Changing a minibinder against a Fibrella peptidylprolyl isomerase

The surface this binder covers is made mostly of loops, with a few helix and strand residues, and mixes aromatic side chains with charged and polar ones. It belongs to a peptidylprolyl isomerase from Fibrella, possibly a single domain of that protein. All structures and binding effects here are computed predictions, not experimental findings.

Target sequence: MYLPDGTIHEIDSSETIIDVGGNATLVLMYSRVTNNNVVYTDSTAILEIQSLYRMLKNGYNFHDLAVKYSQDPGSYKSGGTLKPSTTDDYVPEFRSAVLALTKDGISRPFKTDFGYHIVQLVGVKEGLYTARHILLRVD

Starting binder, 67 residues: MRLLRLLLRSLSGVIFLAQLERVYLREGLAEARRRFEEQLREIGEPLSEAVEEEFQRIIREIRRRAQ

Co-folded model of the target and the binder:
Amino acid sequence: MYLPDGTIHEIDSSETIIDVGGNATLVLMYSRVTNNNVVYTDSTAILEIQSLYRMLKNGYNFHDLAVKYSQDPGSYKSGGTLKPSTTDDYVPEFRSAVLALTKDGISRPFKTDFGYHIVQLVGVKEGLYTARHILLRVD
Amino acid sequence: MRLLRLLLRSLSGVIFLAQLERVYLREGLAEARRRFEEQLREIGEPLSEAVEEEFQRIIREIRRRAQ
Repeated sequence: MYLPDGTIHEIDSSETIIDVGGNATLVLMYSRVTNNNVVYTDSTAILEIQSLYRMLKNGYNFHDLAVKYSQDPGSYKSGGTLKPSTTDDYVPEFRSAVLALTKDGISRPFKTDFGYHIVQLVGVKEGLYTARHILLRVD
Repeated sequence: MRLLRLLLRSLSGVIFLAQLERVYLREGLAEARRRFEEQLREIGEPLSEAVEEEFQRIIREIRRRAQ
């Protein structure tokens, strides 16, 4: 299913709006903002992000995994790549993970208020960090 | 404006809002609007009255924090 603006929206299950107070984000994720439509609990996200981490350690391409699995609508299309940043704009857990890495280093899985992440430091140039990440949402 | 709402509740969205705030304070409303509309195109969110209201709400919050 495609929107007029060219964004791909795939509905793999019935769009059922369940008003349980604050689950509107769940319906939006079913609207195919990213390529991964899975709705995770904390425990299922942990299992999946650990599986992705093992795939990365076994040489799977970070870009391809981010395009396929990341649920960050602002970066998944770019292989998880975020705009260059001094890191002051990162949420604390994400900032700490990036600052602990060397160039090309890949973090272990970690949690933020958005869900579970893996981040890779692509590089630092003139004080600006370029990082890429995979997010599995639990929010 | 489902795409914008989802973006703003994501890591990329938090980063974008912080960068938009700096653009607004340094370069003014017109440049902030240009950057906001660029972000809308990147995620595929069409312009609408609801989206415009959200932009205005963001700008009001920036002004409030700058006081």

Each trial alters the incumbent, the best design so far, and is compared with it.

Q: Where does the S12N variant stand relative to the incumbent in binding the target?

A: Far behind, by prediction. Binder Ser12, in helix 2, hydrogen-bonds to target Asp72 and lies against Gly74. With asparagine, the binder cannot be placed reliably. The longer amide may not fit so close to this loop. Serine stays.

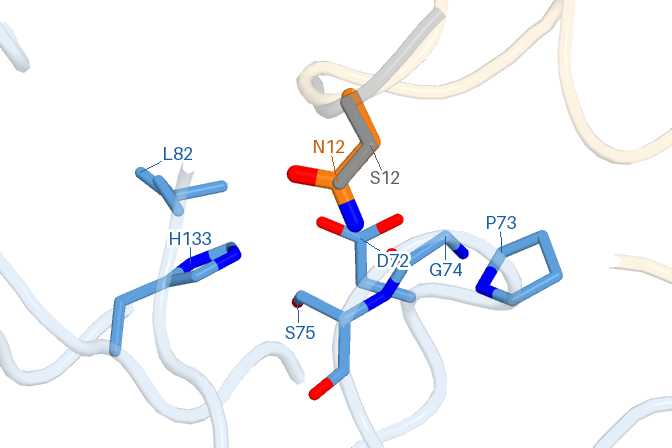
S12N laid onto the earlier pose near target Asp72 and Gly74, with the old side chain gray, the new orange and target residues blue. Only one of the repeated predictions is pictured each time, with dashes for its possible hydrogen bonds; some don't hold up in repeat predictions, and the text doesn't count them.

Q: Does the version with L11P and Q19W have improved binding?

A: Yes, predicted binding improves, and both changes carry forward. In helix 2, binder Pro11 keeps leucine's contacts with target Phe94, Phe114, His117 and His133, giving up Val91, which binder Val14 now touches. Its compact ring plausibly suits this aromatic pocket. Binder Trp19 rests against target Lys83, which glutamine only grazed, and binder Ser12 gains a hydrogen bond to target Ser75. This trial alone cannot divide the credit.

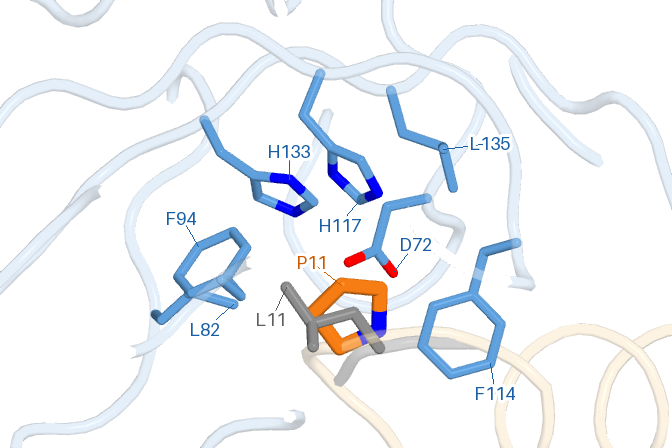
L11P among target Phe94, Phe114, His117 and His133.

Q: Would L7I, R9K and R22I hurt how the binder sticks?

A: Yes, they are predicted to hurt badly, leaving no dependable pose. In the incumbent, binder Leu7 in helix 1 touches target Pro73, loop residue Arg9 meets target Phe114 and makes a backbone hydrogen bond to Arg137, and binder Arg22 in helix 2 forms a salt bridge with target Asp89. Isoleucine cannot supply that bridge, though any of the changes could be responsible. None is kept.

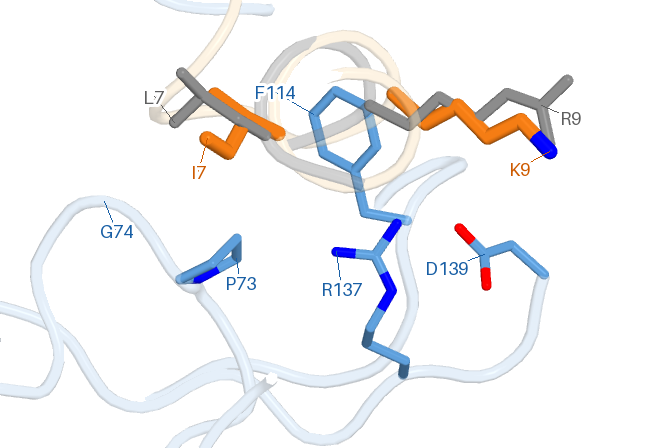
R9K and L7I laid onto the earlier pose near target Pro73, Phe114 and Arg137.

Q: Do I15M, A18K and E42V cost anything in binding?

A: Yes, much predicted binding is lost, and the binder's placement becomes uncertain. Binder Ile15 had fitted against target Leu82 and Tyr90, Ala18 against target Asp89, and Glu42, in helix 3, had a backbone hydrogen bond to target Lys77. Longer side chains at 15 and 18 may crowd helix 2's contact face, and valine removes a negative charge near target lysines. All are dropped.

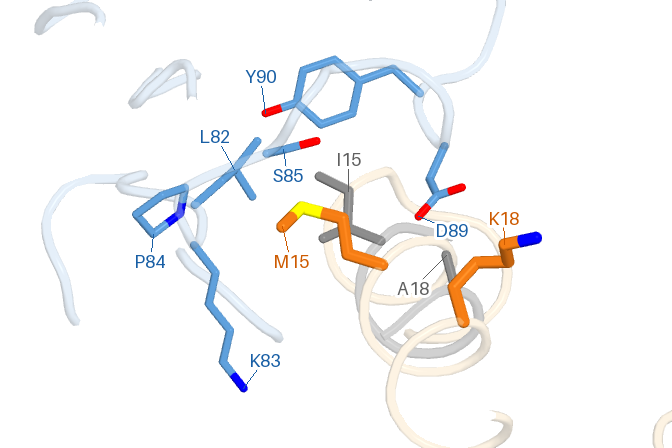
I15M and A18K beside target Leu82, Asp89 and Tyr90.

Q: Do L3R, L7I and R9Y strengthen the binder's hold?

A: No, modelled binding weakens, and the incumbent stays. Binder Arg3, in helix 1, keeps leucine's contact with target Val33 but loses Arg32. Binder Ile7 leaves target Pro73, and Tyr9 only brushes target Tyr30 and Phe114, without the bond to Arg137. The pose shifts, and new contacts around target Lys83 and Pro84 apparently fail to compensate.

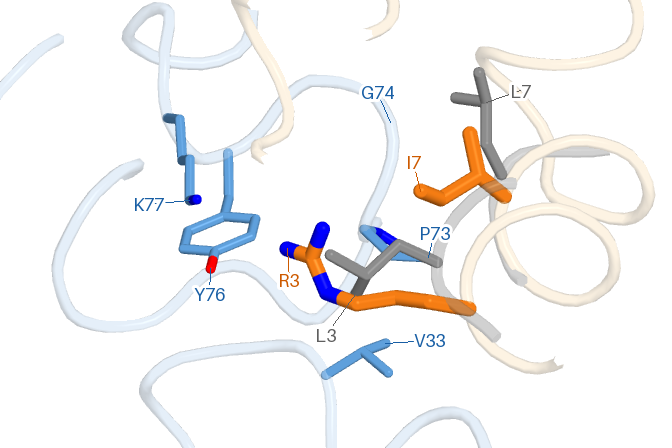
L3R and L7I near target Val33, Pro73 and Gly74, with the old binder laid onto the new pose.

Q: Is complex formation favoured or disfavoured by R9E and P11R?

A: Strongly disfavoured in the prediction, with no trustworthy pose, so neither is kept. R9E reverses the binder's charge beside target Phe114 and Arg137. P11R puts a long, charged side chain where proline sat among the target's phenylalanines and histidines. Burying that charge is probably costly, but neither change is tested alone.

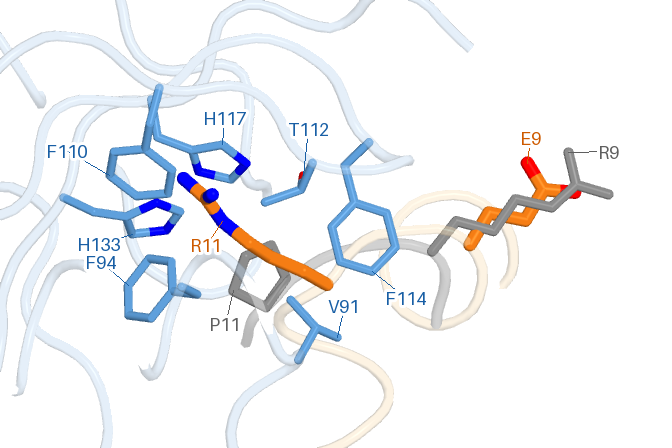
P11R and R9E laid onto the earlier pose near target Phe94, Phe114 and His133.

Q: Where does W19Q stand against the incumbent?

A: Far ahead in predicted binding, and it becomes the incumbent. The restored binder Gln19 hydrogen-bonds to the backbone of target Pro84, where tryptophan merely leaned on Lys83. Binder Ile15 adds a contact with target Ser85, and binder Glu42 forms a salt bridge with target Lys83. A slim polar side chain seems to suit this loop better. Only L11P now differs from the start, so it accounts for the earlier gain.

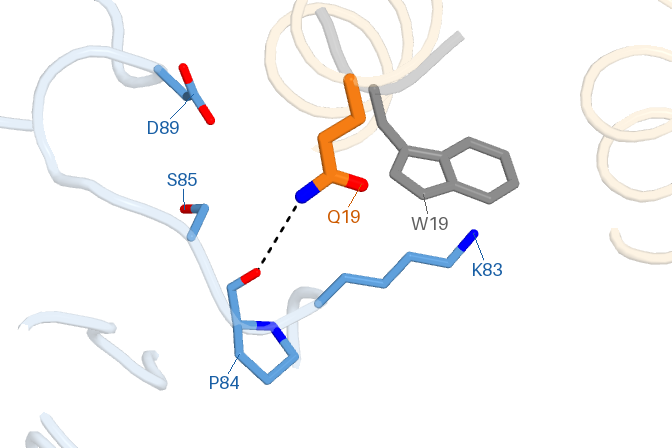
W19Q beside target Lys83, Pro84, Ser85 and Asp89.

Q: Is binding improved with L7F, S12N and I15M?

A: No, predicted binding declines sharply, and no convincing pose emerges. Binder Leu7 had only skimmed target Pro73 and Gly74, but Ser12 had bonded to target Asp72 and Ser75, and Ile15 had nestled against target Leu82, Ser85, Asp89 and Tyr90. S12N has already done heavy damage alone, so this says little about its companions. The set is discarded.

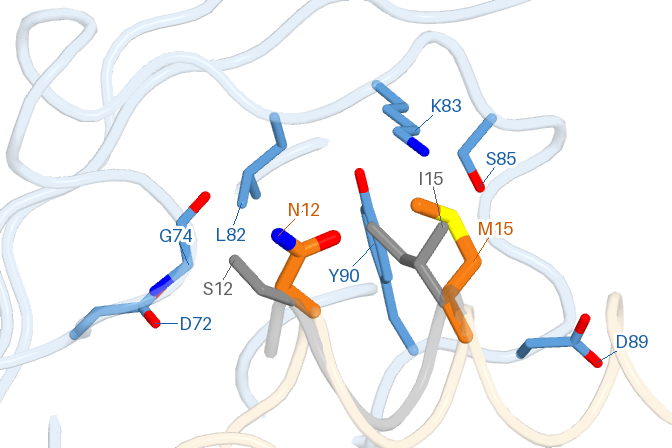
I15M and S12N near target Asp72, Gly74, Leu82 and Tyr90.

Q: Would Q39Y hurt the binder's grip?

A: Yes, it is predicted to hurt greatly, so glutamine stays. Binder Gln39, in helix 3, hydrogen-bonds to target Lys83, whereas tyrosine finds no lasting contact. Binder Ser10 and Ser12 also lose some contact with target Asp72. The amide may help seat the whole binder in a way the bulky ring cannot.

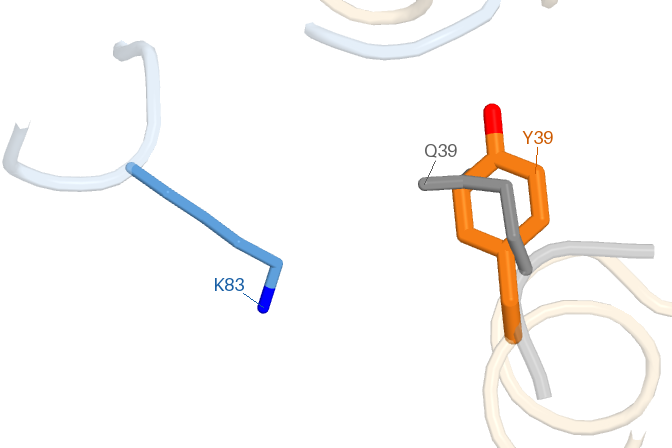
Q39Y beside target Lys83.

Q: Is there a binding cost to L6D, R9Q and S12G?

A: Yes, a large predicted one, with no credible pose, and all are dropped. Aspartate puts charge where binder Leu6, in helix 1, lay against target Val33 and Arg137. Glutamine cannot form binder Arg9's salt bridge with target Asp139, and glycine lacks the hydroxyl that binder Ser12 offered to the target's Asp72 loop. Each is a plausible cause.

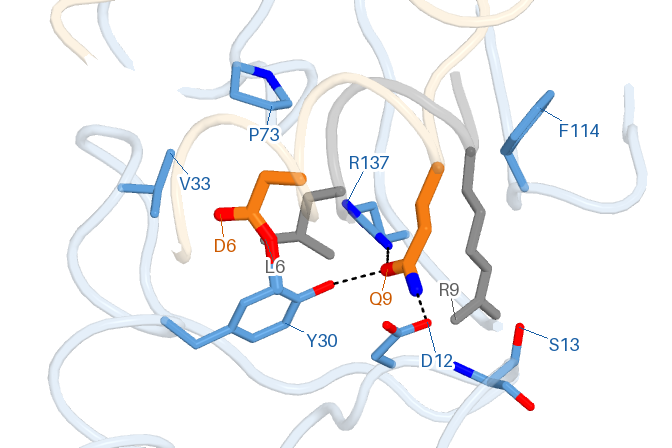
R9Q and L6D near target Val33, Phe114 and Arg137.

Q: Do L3I, L7F and P11Q strengthen the hold on the target?

A: Yes, they strengthen modelled binding, and all three carry forward. Binder residue 3 moves from target Val33 to Ser31, and Phe7 covers target Pro73 and Gly74, which leucine hardly reached. Binder Gln11 gives up several of proline's pocket contacts but hydrogen-bonds to the backbone of target Asp89 and Val91 while touching Tyr90 and Phe94. A ring against proline and an amide against backbone are both sensible pairings, though neither is isolated here. Binder Ser12 loses its bond to target Ser75.

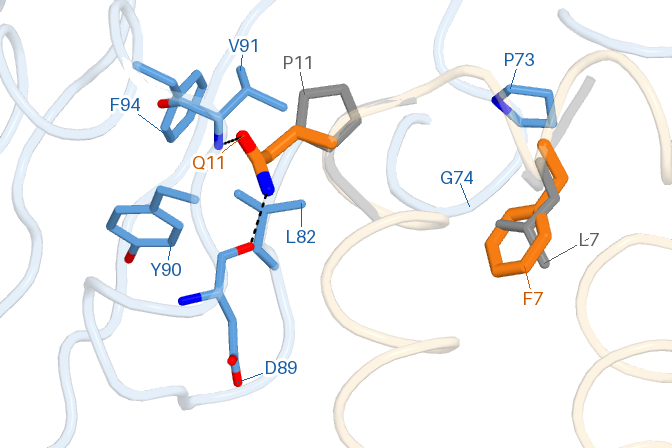
P11Q and L7F near target Pro73, Gly74, Asp89, Val91 and Phe94.

Q: Do L6I and F7L favour or disfavour the complex?

A: They heavily disfavour it in the model and are not kept. Binder Ile6 loses leucine's contacts with target Val33 and Arg137, including the backbone hydrogen bond, and Leu7 fails to hold target Pro73 and Gly74. Binder Arg9 and Val14 also leave target Phe114. Earlier incumbents managed with Leu7, which casts suspicion on isoleucine's branching at position 6 without proving it.

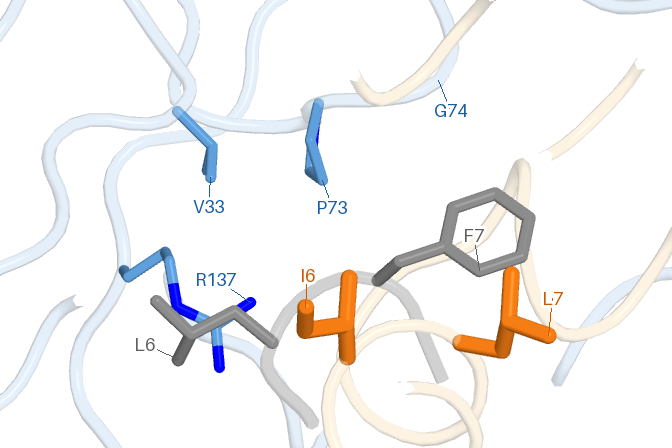
L6I and F7L near target Val33, Pro73, Gly74 and Arg137.

Q: Where does Q11F stand relative to the incumbent?

A: Far behind in predicted binding, so glutamine remains. Binder Phe11 reaches target Asp72, Phe94, Phe114, His117 and His133 but forfeits both hydrogen bonds to the target backbone. Binder Leu6 also loses target Arg137, and Phe7 loses target Pro73. Since leucine and proline occupied this pocket in earlier incumbents, the ring's bulk is a likelier problem than its hydrophobicity.

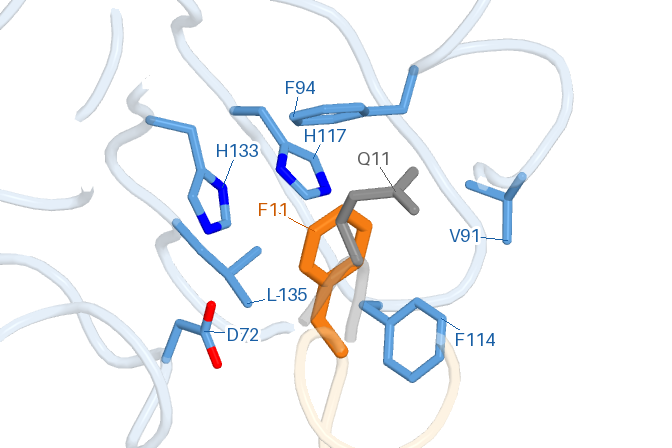
Q11F among target Phe94, Phe114, His117 and His133.

Q: Does the version with Q11Y and A18K bind better?

A: No, predicted binding falls steeply, and both are dropped. Binder Tyr11 enters the aromatic pocket and keeps a hydrogen bond to target Val91's backbone, losing the one to Asp89. Binder Lys18 touches target Asp89, as alanine did, without forming a salt bridge. Binder Leu6 again parts from target Arg137, suggesting that a large ring at 11 disturbs helix 1, although lysine may contribute.

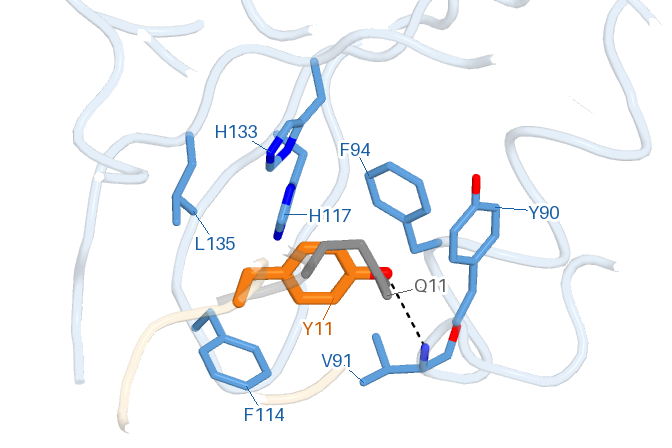
Q11Y beside target Val91, Phe94, Phe114 and His133.

Q: Would I3T hurt how the binder sticks?

A: No, it is predicted to have no real effect, and isoleucine is retained. Binder Thr3 touches target Val33 in place of Ser31. Both side chains branch alike, and this position near the binder's end seems to tolerate a smaller, more polar residue.

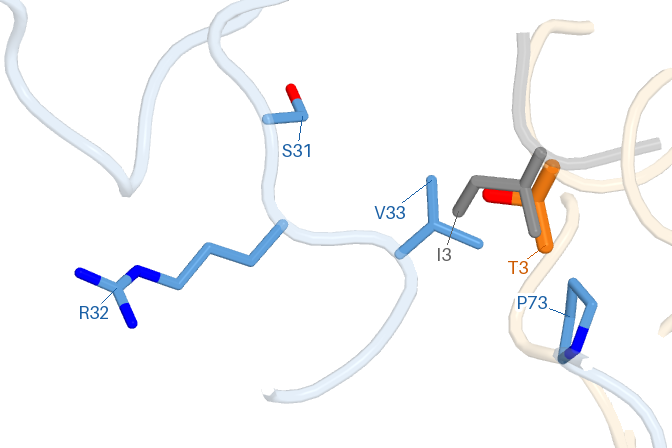
I3T near target Ser31, Arg32 and Val33.

Q: Do R2K, S10F and A18Y cost any binding?

A: Yes, the predicted loss is large, and none is kept. Binder Lys2, in helix 1, touches target Met29, losing arginine's hydrogen bond to the Ser31 backbone. In the binder's loop, Phe10 meets target Tyr30, Asp72 and Pro73 but cannot make serine's hydrogen bond to Asp72. Binder Tyr18 still touches target Asp89. The pose shifts, perhaps to accommodate the rings, and binder Leu6 leaves target Val33 and Arg137.

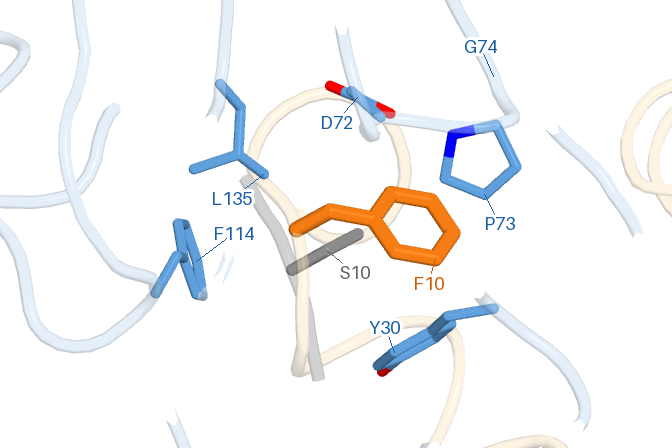
S10F near target Tyr30, Asp72 and Pro73, with the old binder laid onto the new pose.

Q: Does I15L strengthen the binder's hold?

A: No, predicted binding gets weaker, so isoleucine stays. Binder Leu15 keeps target Leu82, Asp89 and Tyr90 but misses Ser85, and binder Gln19 loses its hydrogen bond to target Pro84. The two side chains are isomers, so shape probably makes the difference.

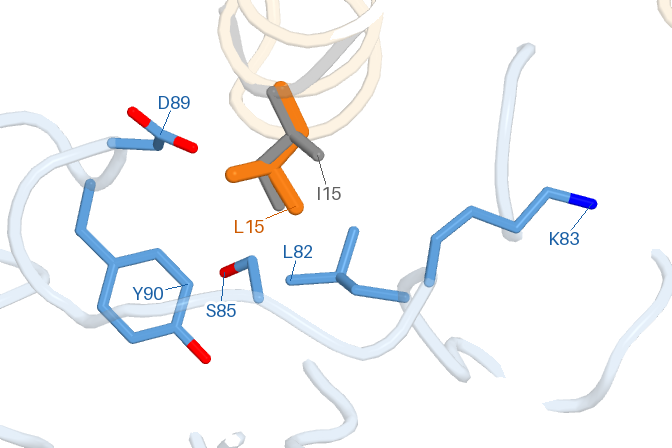
I15L beside target Leu82, Ser85, Asp89 and Tyr90.

The overall best design carries L3I, L7F and L11Q relative to the start. It is predicted to bind far better, with a confidently modelled interface.

Final binder: MRILRLFLRSQSGVIFLAQLERVYLREGLAEARRRFEEQLREIGEPLSEAVEEEFQRIIREIRRRAQ

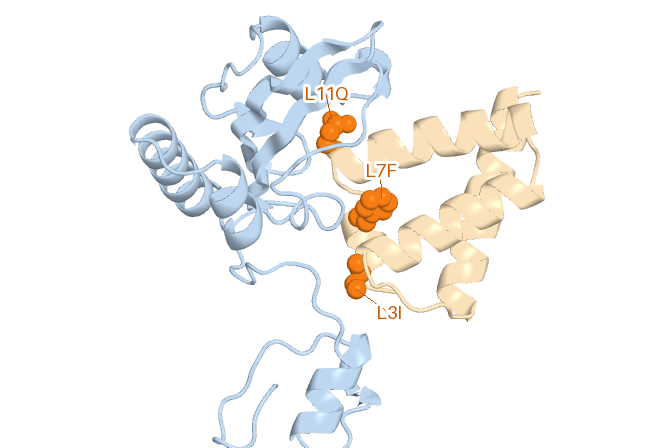
The final complex, with the target pale blue, the binder pale orange and side chains that differ from the start as orange spheres.

For this target, the predictions favour a closely fitted binder loop and helix 2. Small hydroxyl side chains at binder positions 10 and 12 bond to target Asp72, glutamine at 11 reaches the backbone of target Asp89 and Val91, and isoleucine at 15 fits by target Leu82 and Tyr90. Binder Gln19 and Gln39 supply amides for target Pro84's backbone and Lys83.

The favoured design also pairs binder Leu6 with target Val33 and Arg137, and Phe7 with target Pro73. Binder Arg9, Arg22 and Glu42 form salt bridges with target Asp139, Asp89 and Lys83, respectively. Support for these five comes only from combined changes. Position 3 accepts isoleucine or threonine.

The predictions argue against aromatic rings at binder positions 11, 19 and 39, asparagine at 12 and leucine at 15. Less certainly, they discourage bulk at 10 and 18. Extra contacts from a larger side chain repeatedly fail to make up for lost hydrogen bonds.